# Shaping a helical minibinder against a bacterial ACT domain protein

A lone histidine stood among the leucines, isoleucines and other residues of this binding site, which spanned helices and strands of a bacterial ACT domain-containing protein. The binder, a 64-residue miniprotein, faced it with its second and third helices.

Target: MAVATQKSQSDPVRQFSIFLANKAGRLLELIRILHSRQVHVVALTILDTTDSSIVRMVVDDPDQARAIFHEQAVAHTESTVVAVELGAATELPKVLSSLLEAEINILTTYAFLVRPEARPALCLNLDDNELGAQVLGRGGFKLLGQGDISR

Starting binder: GNSDFYENMSDRELFRQLAQASKDFQRLFDRFARNGTASPEDLERLRDMVTMIQEILEVMERRR

The predicted pose of the binder on its target:
């Protein structure tokens, strides 16, 4: 309840939104550069439009990722995302019900990649991230902070 | 391993596969949220999409 919610709220998971005009070539090069600099993508989704793509990602070293994006002149923004860990698949409907009861809309969702020794987790972009984090924390769900995924 | 299939794809096709998996994940998730239930097959499909995204990213990370 209070402990888990307070910790994740003080260090929310950081999300990059990356704007790509030349989709495939730019994304591959960026992923390779991140990896070569020991920055690993732990969650990723693509929001595709007719003439461009927005790539959203969570990484294990956001400070280094930011430096790389600046070095490579990559257009991006930063935000936070509500990251919820799932102890079992049956928890997914309960997370959704809790948000629905609080009248919180889920704008986009993507999953953390499978990692050894890690439970499944979701990145939730909500129309009210702060209220959503409070609602889920009070519901007994574990929220992840950046410290839970950073090296 | 499981990423051998993706290793033979062009950069353009890898991106398309990643974008499609992202879209399919969101579509299934929205259905899940709306209905409150999912078949065991639907849950396995969500897991498969995460694995697919992971494999594509691993190929992208390794590619020269």
């Amino acid at each position: 309840m209070a402990v888990a919610t307070q910790k994740s709220q003080s260090d929310p998971v950081r999300q990059f939104s990356i704007f790509l005009a030349n989709k495939a070539g730019r994304l591959l090069e960026l992923i390779r550069i991140l990896h070569s600099r020991q920055v690993h993508v732990v969650a990723l989704t693509i929001l595709d439009t007719t003439d461009s793509s927005i790539v959203r990602m969570v990484v294990d070293d956001p400070d280094q990722a930011r430096a790389i994006f600046h070095e490579q002149a990559v257009a991006h923004t930063e935000s936070t995302v509500v990251a919820v860990e799932l102890g079992a698949a049956t928890e997914l409907p309960k997370v959704l019900s809790s948000l629905l009861e609080a009248e919180i809309n889920i704008l986009t969702t993507y999953a953390f990649l499978v990692r050894p020794e890690a439970r499944p987790a979701l990145c939730l972009n909500l129309d009210d991230n702060e209220l959503g984090a409070q609602v889920l924390g009070r519901g007994g769900f574990k929220l992840l902070g950046q410290g839970d995924i950073s090296r | 391993g499981n990423s051998d299939f993706y290793e033979n794809m062009s950069d353009r096709e890898l991106f398309r596969q990643l974008a499609q998996a992202s879209k399919d994940f969101q579509r299934l998730f929205d259905r899940f949220a709306r209905n409150g239930t999912a078949s065991p097959e639907d849950l396995e499909r969500l897991r498969d999409m995460v694995t697919m995204i992971q494999e594509i990213l691993e190929v992208m990370e390794r590619r020269r």

Every structure and outcome here was computed, and none was measured in an assay. Each step tested one binder mutation against the parent sequence, meaning the best design up to that point.

## Step 1: Q54Y

Predicted affinity for Q54Y showed no real departure from the parent sequence. On binder helix 3, Q54 had rested against target L113 and V114 and hydrogen-bonded to the V114 backbone. Tyrosine kept only L113, while binder L57 shifted from target L44 to I31 and V41. The hydrogen bond appeared replaceable, but Q54 stayed.

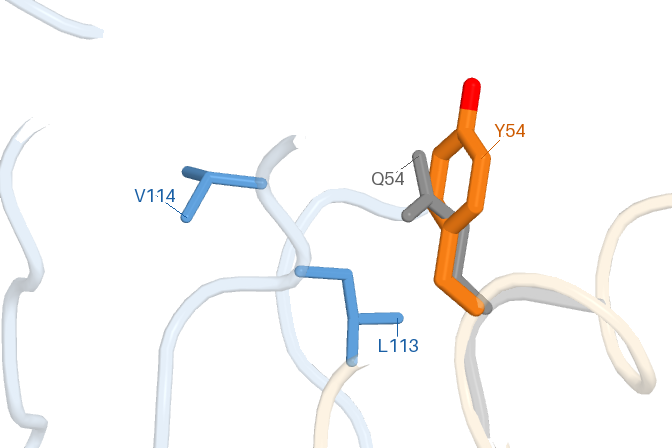
Q54Y beside target L113 and V114, with the old side chain gray, the new one orange and target residues blue. The close-ups each come from a single predicted structure, whose polar contacts are dashed; the text follows the consensus of the predictions, so the two can differ.

## Step 2: V50F

The V50F change was predicted to hurt binding. V50, on helix 3, had only grazed the target stretch from A111 to V114. With phenylalanine, the binder could not be placed confidently, suggesting that the apparent gap could not take a ring.

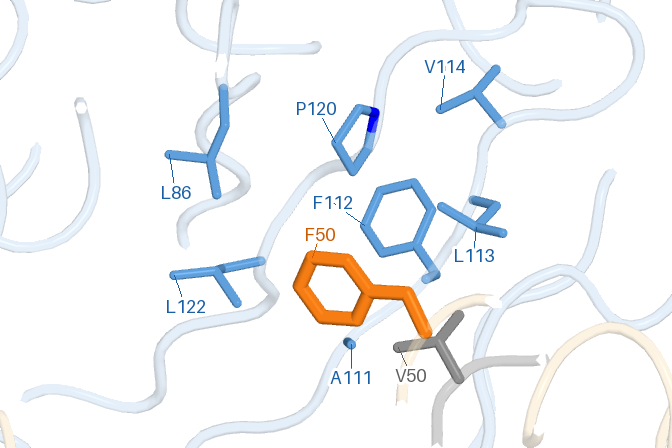
V50F near target A111, F112, L113 and V114.

## Step 3: F32A

With F32A, the modelled binder held the target far more firmly. F32, on helix 2, had leaned on target L92. Alanine merely brushed target L96, but binder L43 now reached target A89. Removing the ring may have let the helices settle closer to the target. F32A entered the parent sequence.

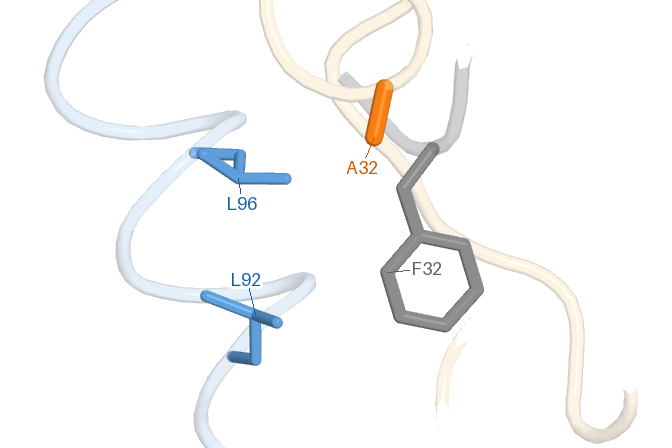
F32A near target L92 and L96.

## Step 4: E61R

Computed affinity fell steeply with E61R. Near the end of helix 3, E61 had lain against target I31 and the histidine, H35. Arginine touched both too, and binder M60 and R63 gained contacts, so lost packing was not the explanation. A positive charge may have been unwelcome near target R32. E61 stayed.

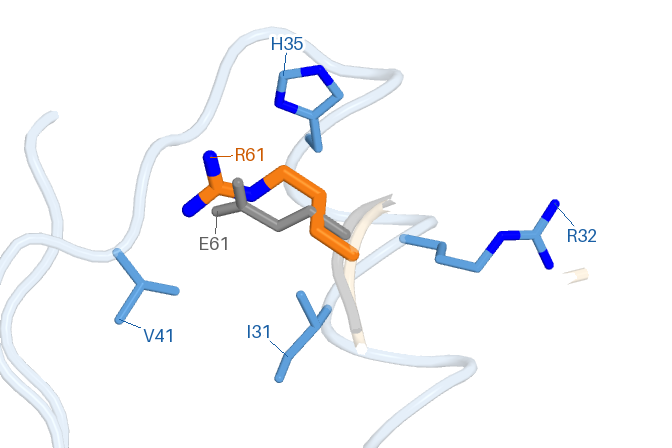
E61R among target I31, R32, H35 and V41.

## Step 5: F29L

The F29L change badly hurt predicted binding. From helix 2, F29 had filled a hydrophobic pocket of target L92, L96, I106, T109, L122 and L124. Leucine reached only L96 and T109. Hydrophobicity alone was evidently insufficient, and the pocket seemed to need the breadth of the ring.

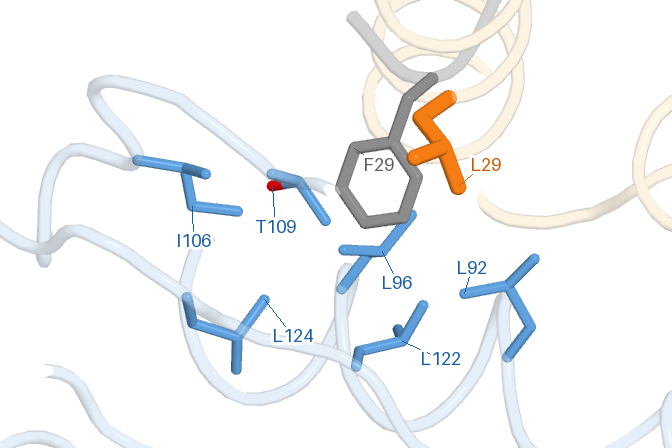
F29L among target L92, L96, I106, T109, L122 and L124.

## Step 6: D11M

With D11M, the binder was expected to hold the target much less firmly. Both aspartate and methionine, early in helix 2, touched target L28, while binder M60 moved from target L28 to L27. A nonpolar side chain beside a leucine would ordinarily look favorable, and these contacts did not explain the loss.

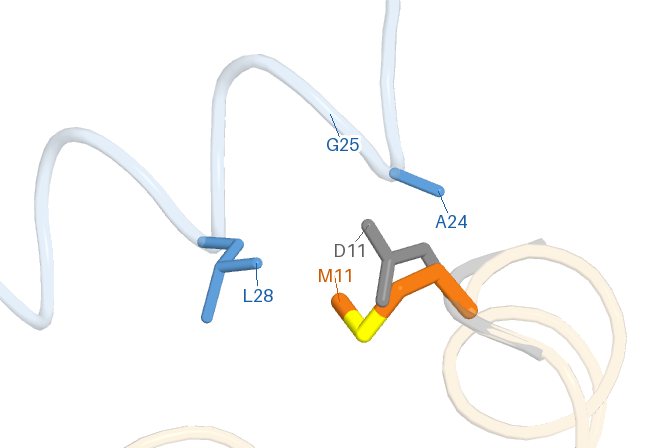
D11M near target A24, G25 and L28.

## Step 7: E61A

Predicted affinity for E61A lay far below that of the parent sequence. Alanine still touched target H35 but lost I31. Since a neutral residue also fared poorly, repulsion could not be the whole story at this position. Glutamate probably contributed something through its reach or its charge.

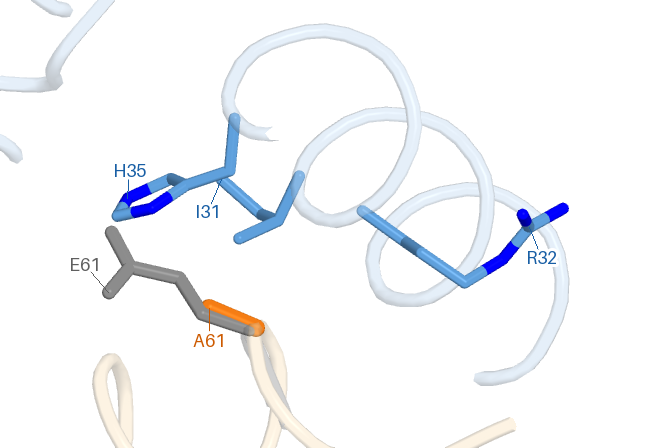
E61A near target I31, R32 and H35.

## Step 8: F15N

The F15N change was predicted to hurt binding severely. F15, on helix 2, had spanned target A24 and L27 on a helix and I46 on a strand. Asparagine left the binder without a reliable placement. A small polar amide was presumably a poor substitute for a ring covering this nonpolar patch.

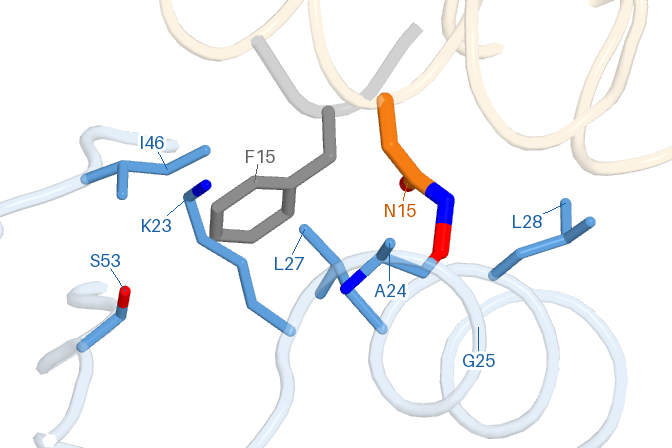
F15N near target K23, A24, L27 and I46.

## Step 9: R34Q

With R34Q, the modelled binder held the target about as firmly as before. Arginine and glutamine alike, late in helix 2, only skimmed target L100. The charge seemed to matter little this far out, and the parent sequence kept R34.

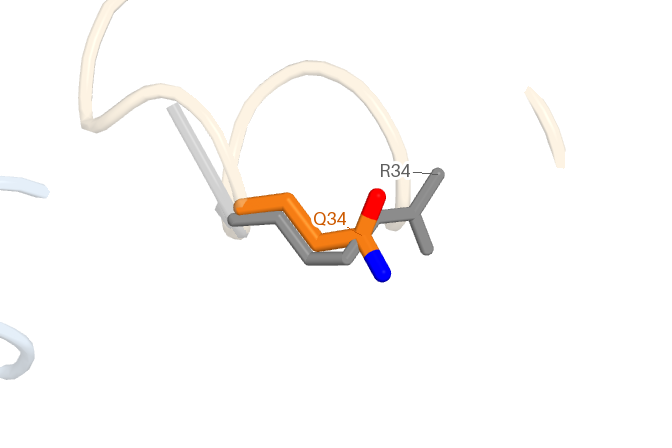
R34Q, with no target residue close enough to be drawn.

## Step 10: V50W

Computed affinity dropped sharply with V50W. In the current parent sequence, V50 sat against target A111. Tryptophan, like phenylalanine earlier, yielded no trustworthy arrangement of the complex. Together the two results suggested a tight space suited to a compact side chain.

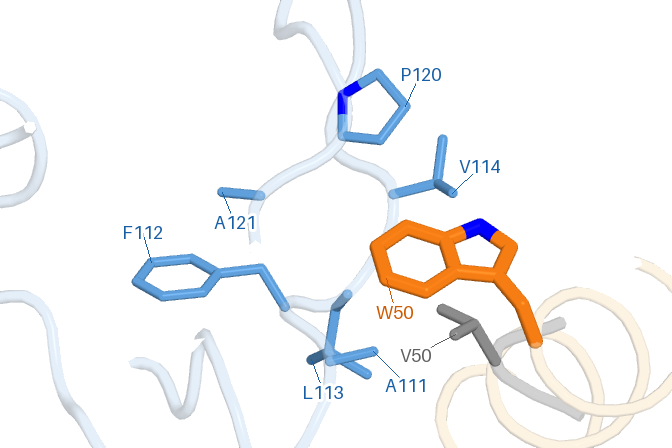
V50W near target A111, F112, L113 and V114.

## Step 11: S22F

The S22F change greatly hurt predicted binding. S22, midway along helix 2, had nestled against target T45 and I46 and hydrogen-bonded to the I46 backbone. With phenylalanine, the binder's position became uncertain. The mutation both removed the hydroxyl and added bulk against the strand, and either could have been responsible.

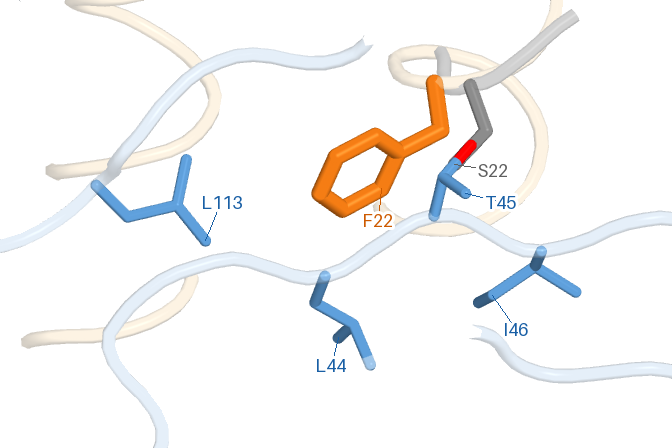
S22F near target L44, T45, I46 and L113.

## Step 12: E61D

With E61D, the binder was predicted to hold the target far less firmly. Aspartate kept the negative charge, touched target H35 and even hydrogen-bonded to it, but it lost I31. Charge alone therefore seemed insufficient, and glutamate's extra methylene apparently mattered.

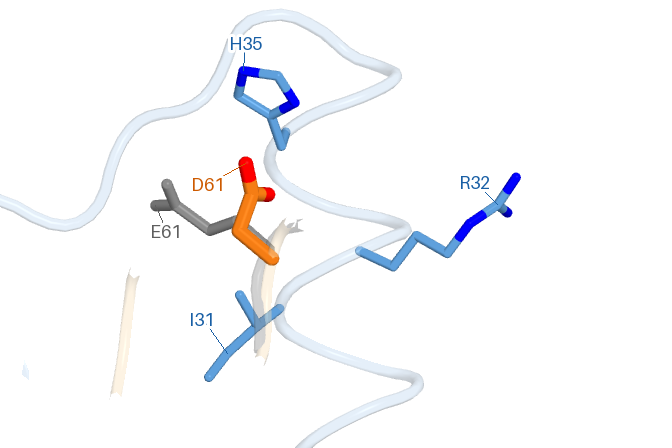
E61D near target I31, R32 and H35.

## Step 13: E61H

Predicted affinity declined heavily with E61H. Like aspartate, histidine met target H35 with a hydrogen bond and gave up I31. Arginine had kept I31 and still fared poorly, so the reading that fit every variant was a preference for glutamate's length and charge together.

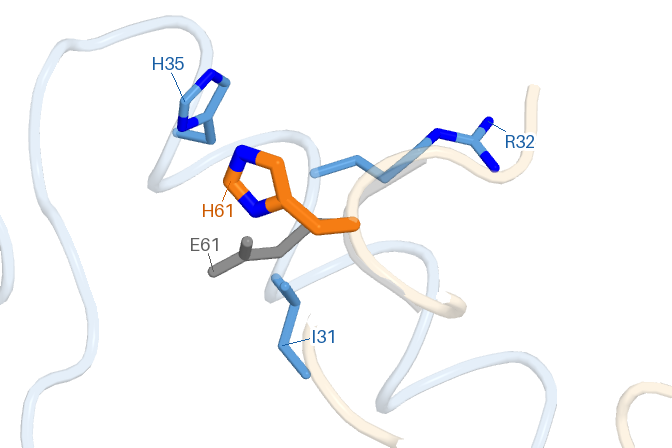
E61H near target I31, R32 and H35.

## Step 14: Q54R

The Q54R change was predicted to help binding. Arginine kept target L113 but gave up V114 and its backbone hydrogen bond. Elsewhere, binder L43 gained target T90, binder I53 gained L113, and binder L57 traded L44 and L113 for V41. No salt bridge appeared, so the benefit may have come from repacking along helix 3. Q54R joined F32A in the parent sequence.

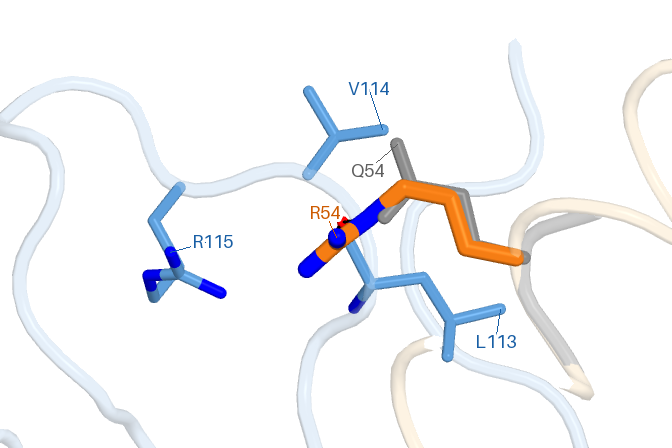
Q54R beside target L113, V114 and R115.

## Step 15: R54W

With R54W, the modelled binder held the target less firmly. Tryptophan touched target L113 as arginine had, while binder M60 gained target I31 and the backbone of binder R63 hydrogen-bonded to target R32. These additions did not explain the decline, though neither aromatic residue tried here had brought a gain. R54 stayed.

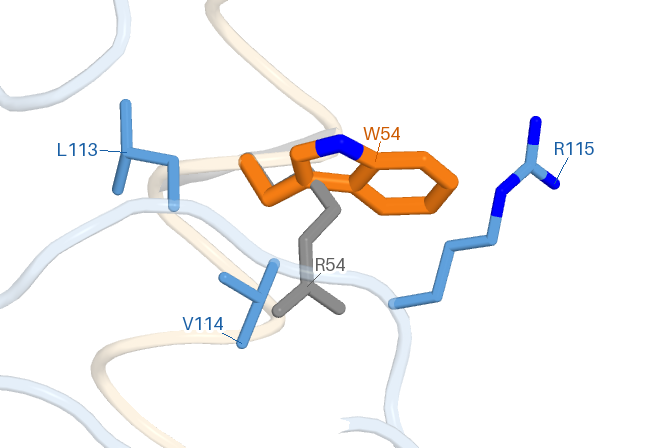
R54W beside target L113, V114 and R115.

## Step 16: M60Q

Computed affinity for M60Q fell well short of the parent sequence, by a large margin. M60, on helix 3, had covered target L27 and L28. Glutamine kept L28 and hydrogen-bonded to its backbone but lost L27. Binder L57 swapped target I31 for L44, and binder F15 and L43 lost target K23 and A89, respectively. A polar amide probably suited this leucine surface poorly.

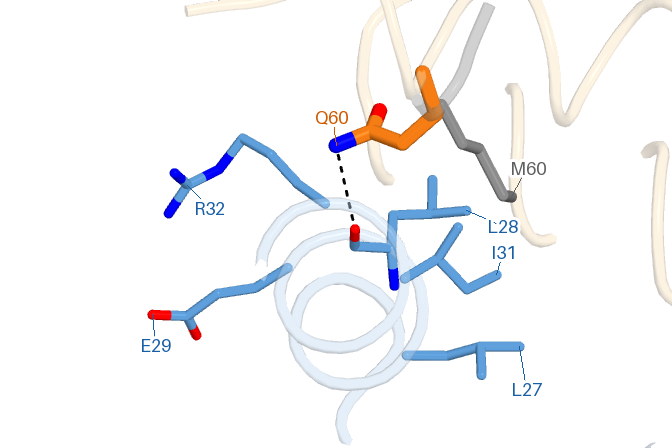
M60Q near target L27, L28, I31 and R32.

## Step 17: R34K

The R34K change was essentially neutral for predicted binding. Lysine, like arginine, hardly reached target L100, and a new hydrogen bond from the binder's R63 backbone to target R32 brought no evident benefit. Position 34 again looked peripheral, and R34 was retained.

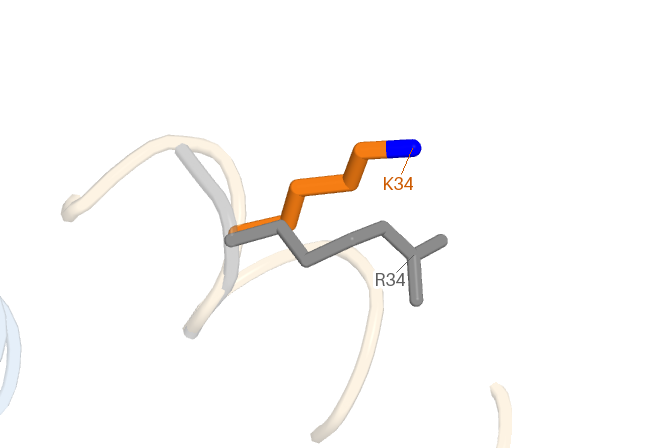
R34K, with no target residue close enough to be drawn.

## Step 18: M60V

With M60V, the binder was expected to hold the target about as firmly. Valine lost target L27, kept L28 and gained I31 and R32, with a backbone hydrogen bond to the latter. Binder D11 formed a salt bridge with target R32, but binder R63 brought a like charge close to it, and binder E61 lost target I31. Gains and losses may have cancelled. Set beside glutamine, valine suggested that nonpolar character mattered more than length here. M60 stayed.

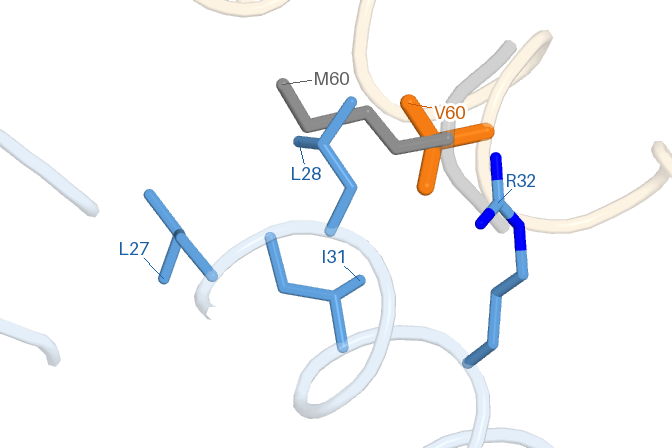
M60V near target L27, L28, I31 and R32.

## Step 19: A33L

Predicted affinity fell markedly with A33L. A33, on helix 2, had only brushed target L96, L100 and I106. Leucine pressed against L96 and I106, and binder M60 gained target I31, but binder F29 lost target L122. The added bulk may have lifted that ring partly out of its pocket, so A33 was kept.

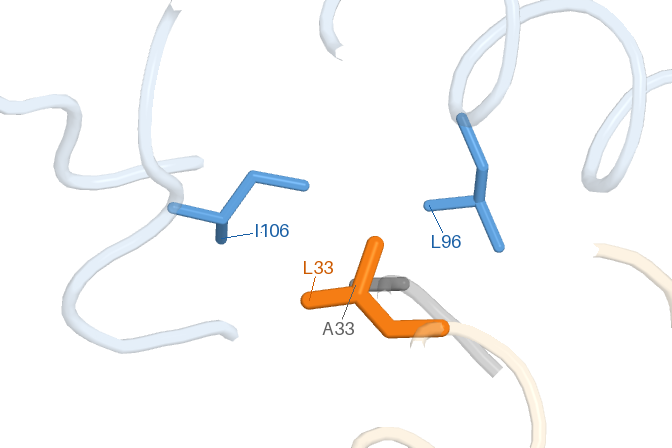
A33L beside target L96 and I106.

## The resulting design

The best design carried F32A and Q54R. It was predicted to bind far better than the starting binder, with a confidently modelled interface.

Final binder: GNSDFYENMSDRELFRQLAQASKDFQRLFDRAARNGTASPEDLERLRDMVTMIREILEVMERRR

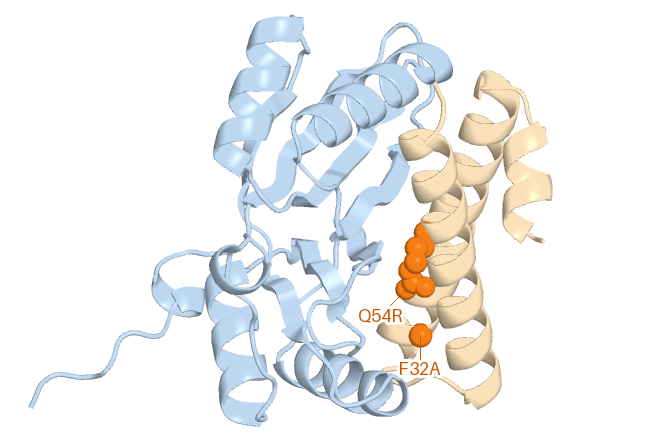
The whole final complex, with the target pale blue, the binder pale orange and the side chains that differ from the start as orange spheres.

## What this target wanted from a binder

The predictions favored phenylalanine at two anchors on binder helix 2: F15 over target A24, L27 and I46, and F29 in the pocket around target L92, L96 and I106. Between them, they favored the small S22, bonded to the target's I46 backbone. Binder L18, A19, F25 and Q26 also lined the target's strands, but were never varied. Alanine was preferred at binder positions 32 and 33, and aspartate over methionine at 11, while 34 accepted each polar residue tried.

On helix 3, the predictions favored compact V50 against target A111 and L113, arginine at 54, a nonpolar methionine or valine at 60, and specifically glutamate at 61, beside target I31 and H35. They argued against added bulk at 22, 33 and 50, smaller anchors at 15 and 29, and trading nonpolar packing for a hydrogen bond.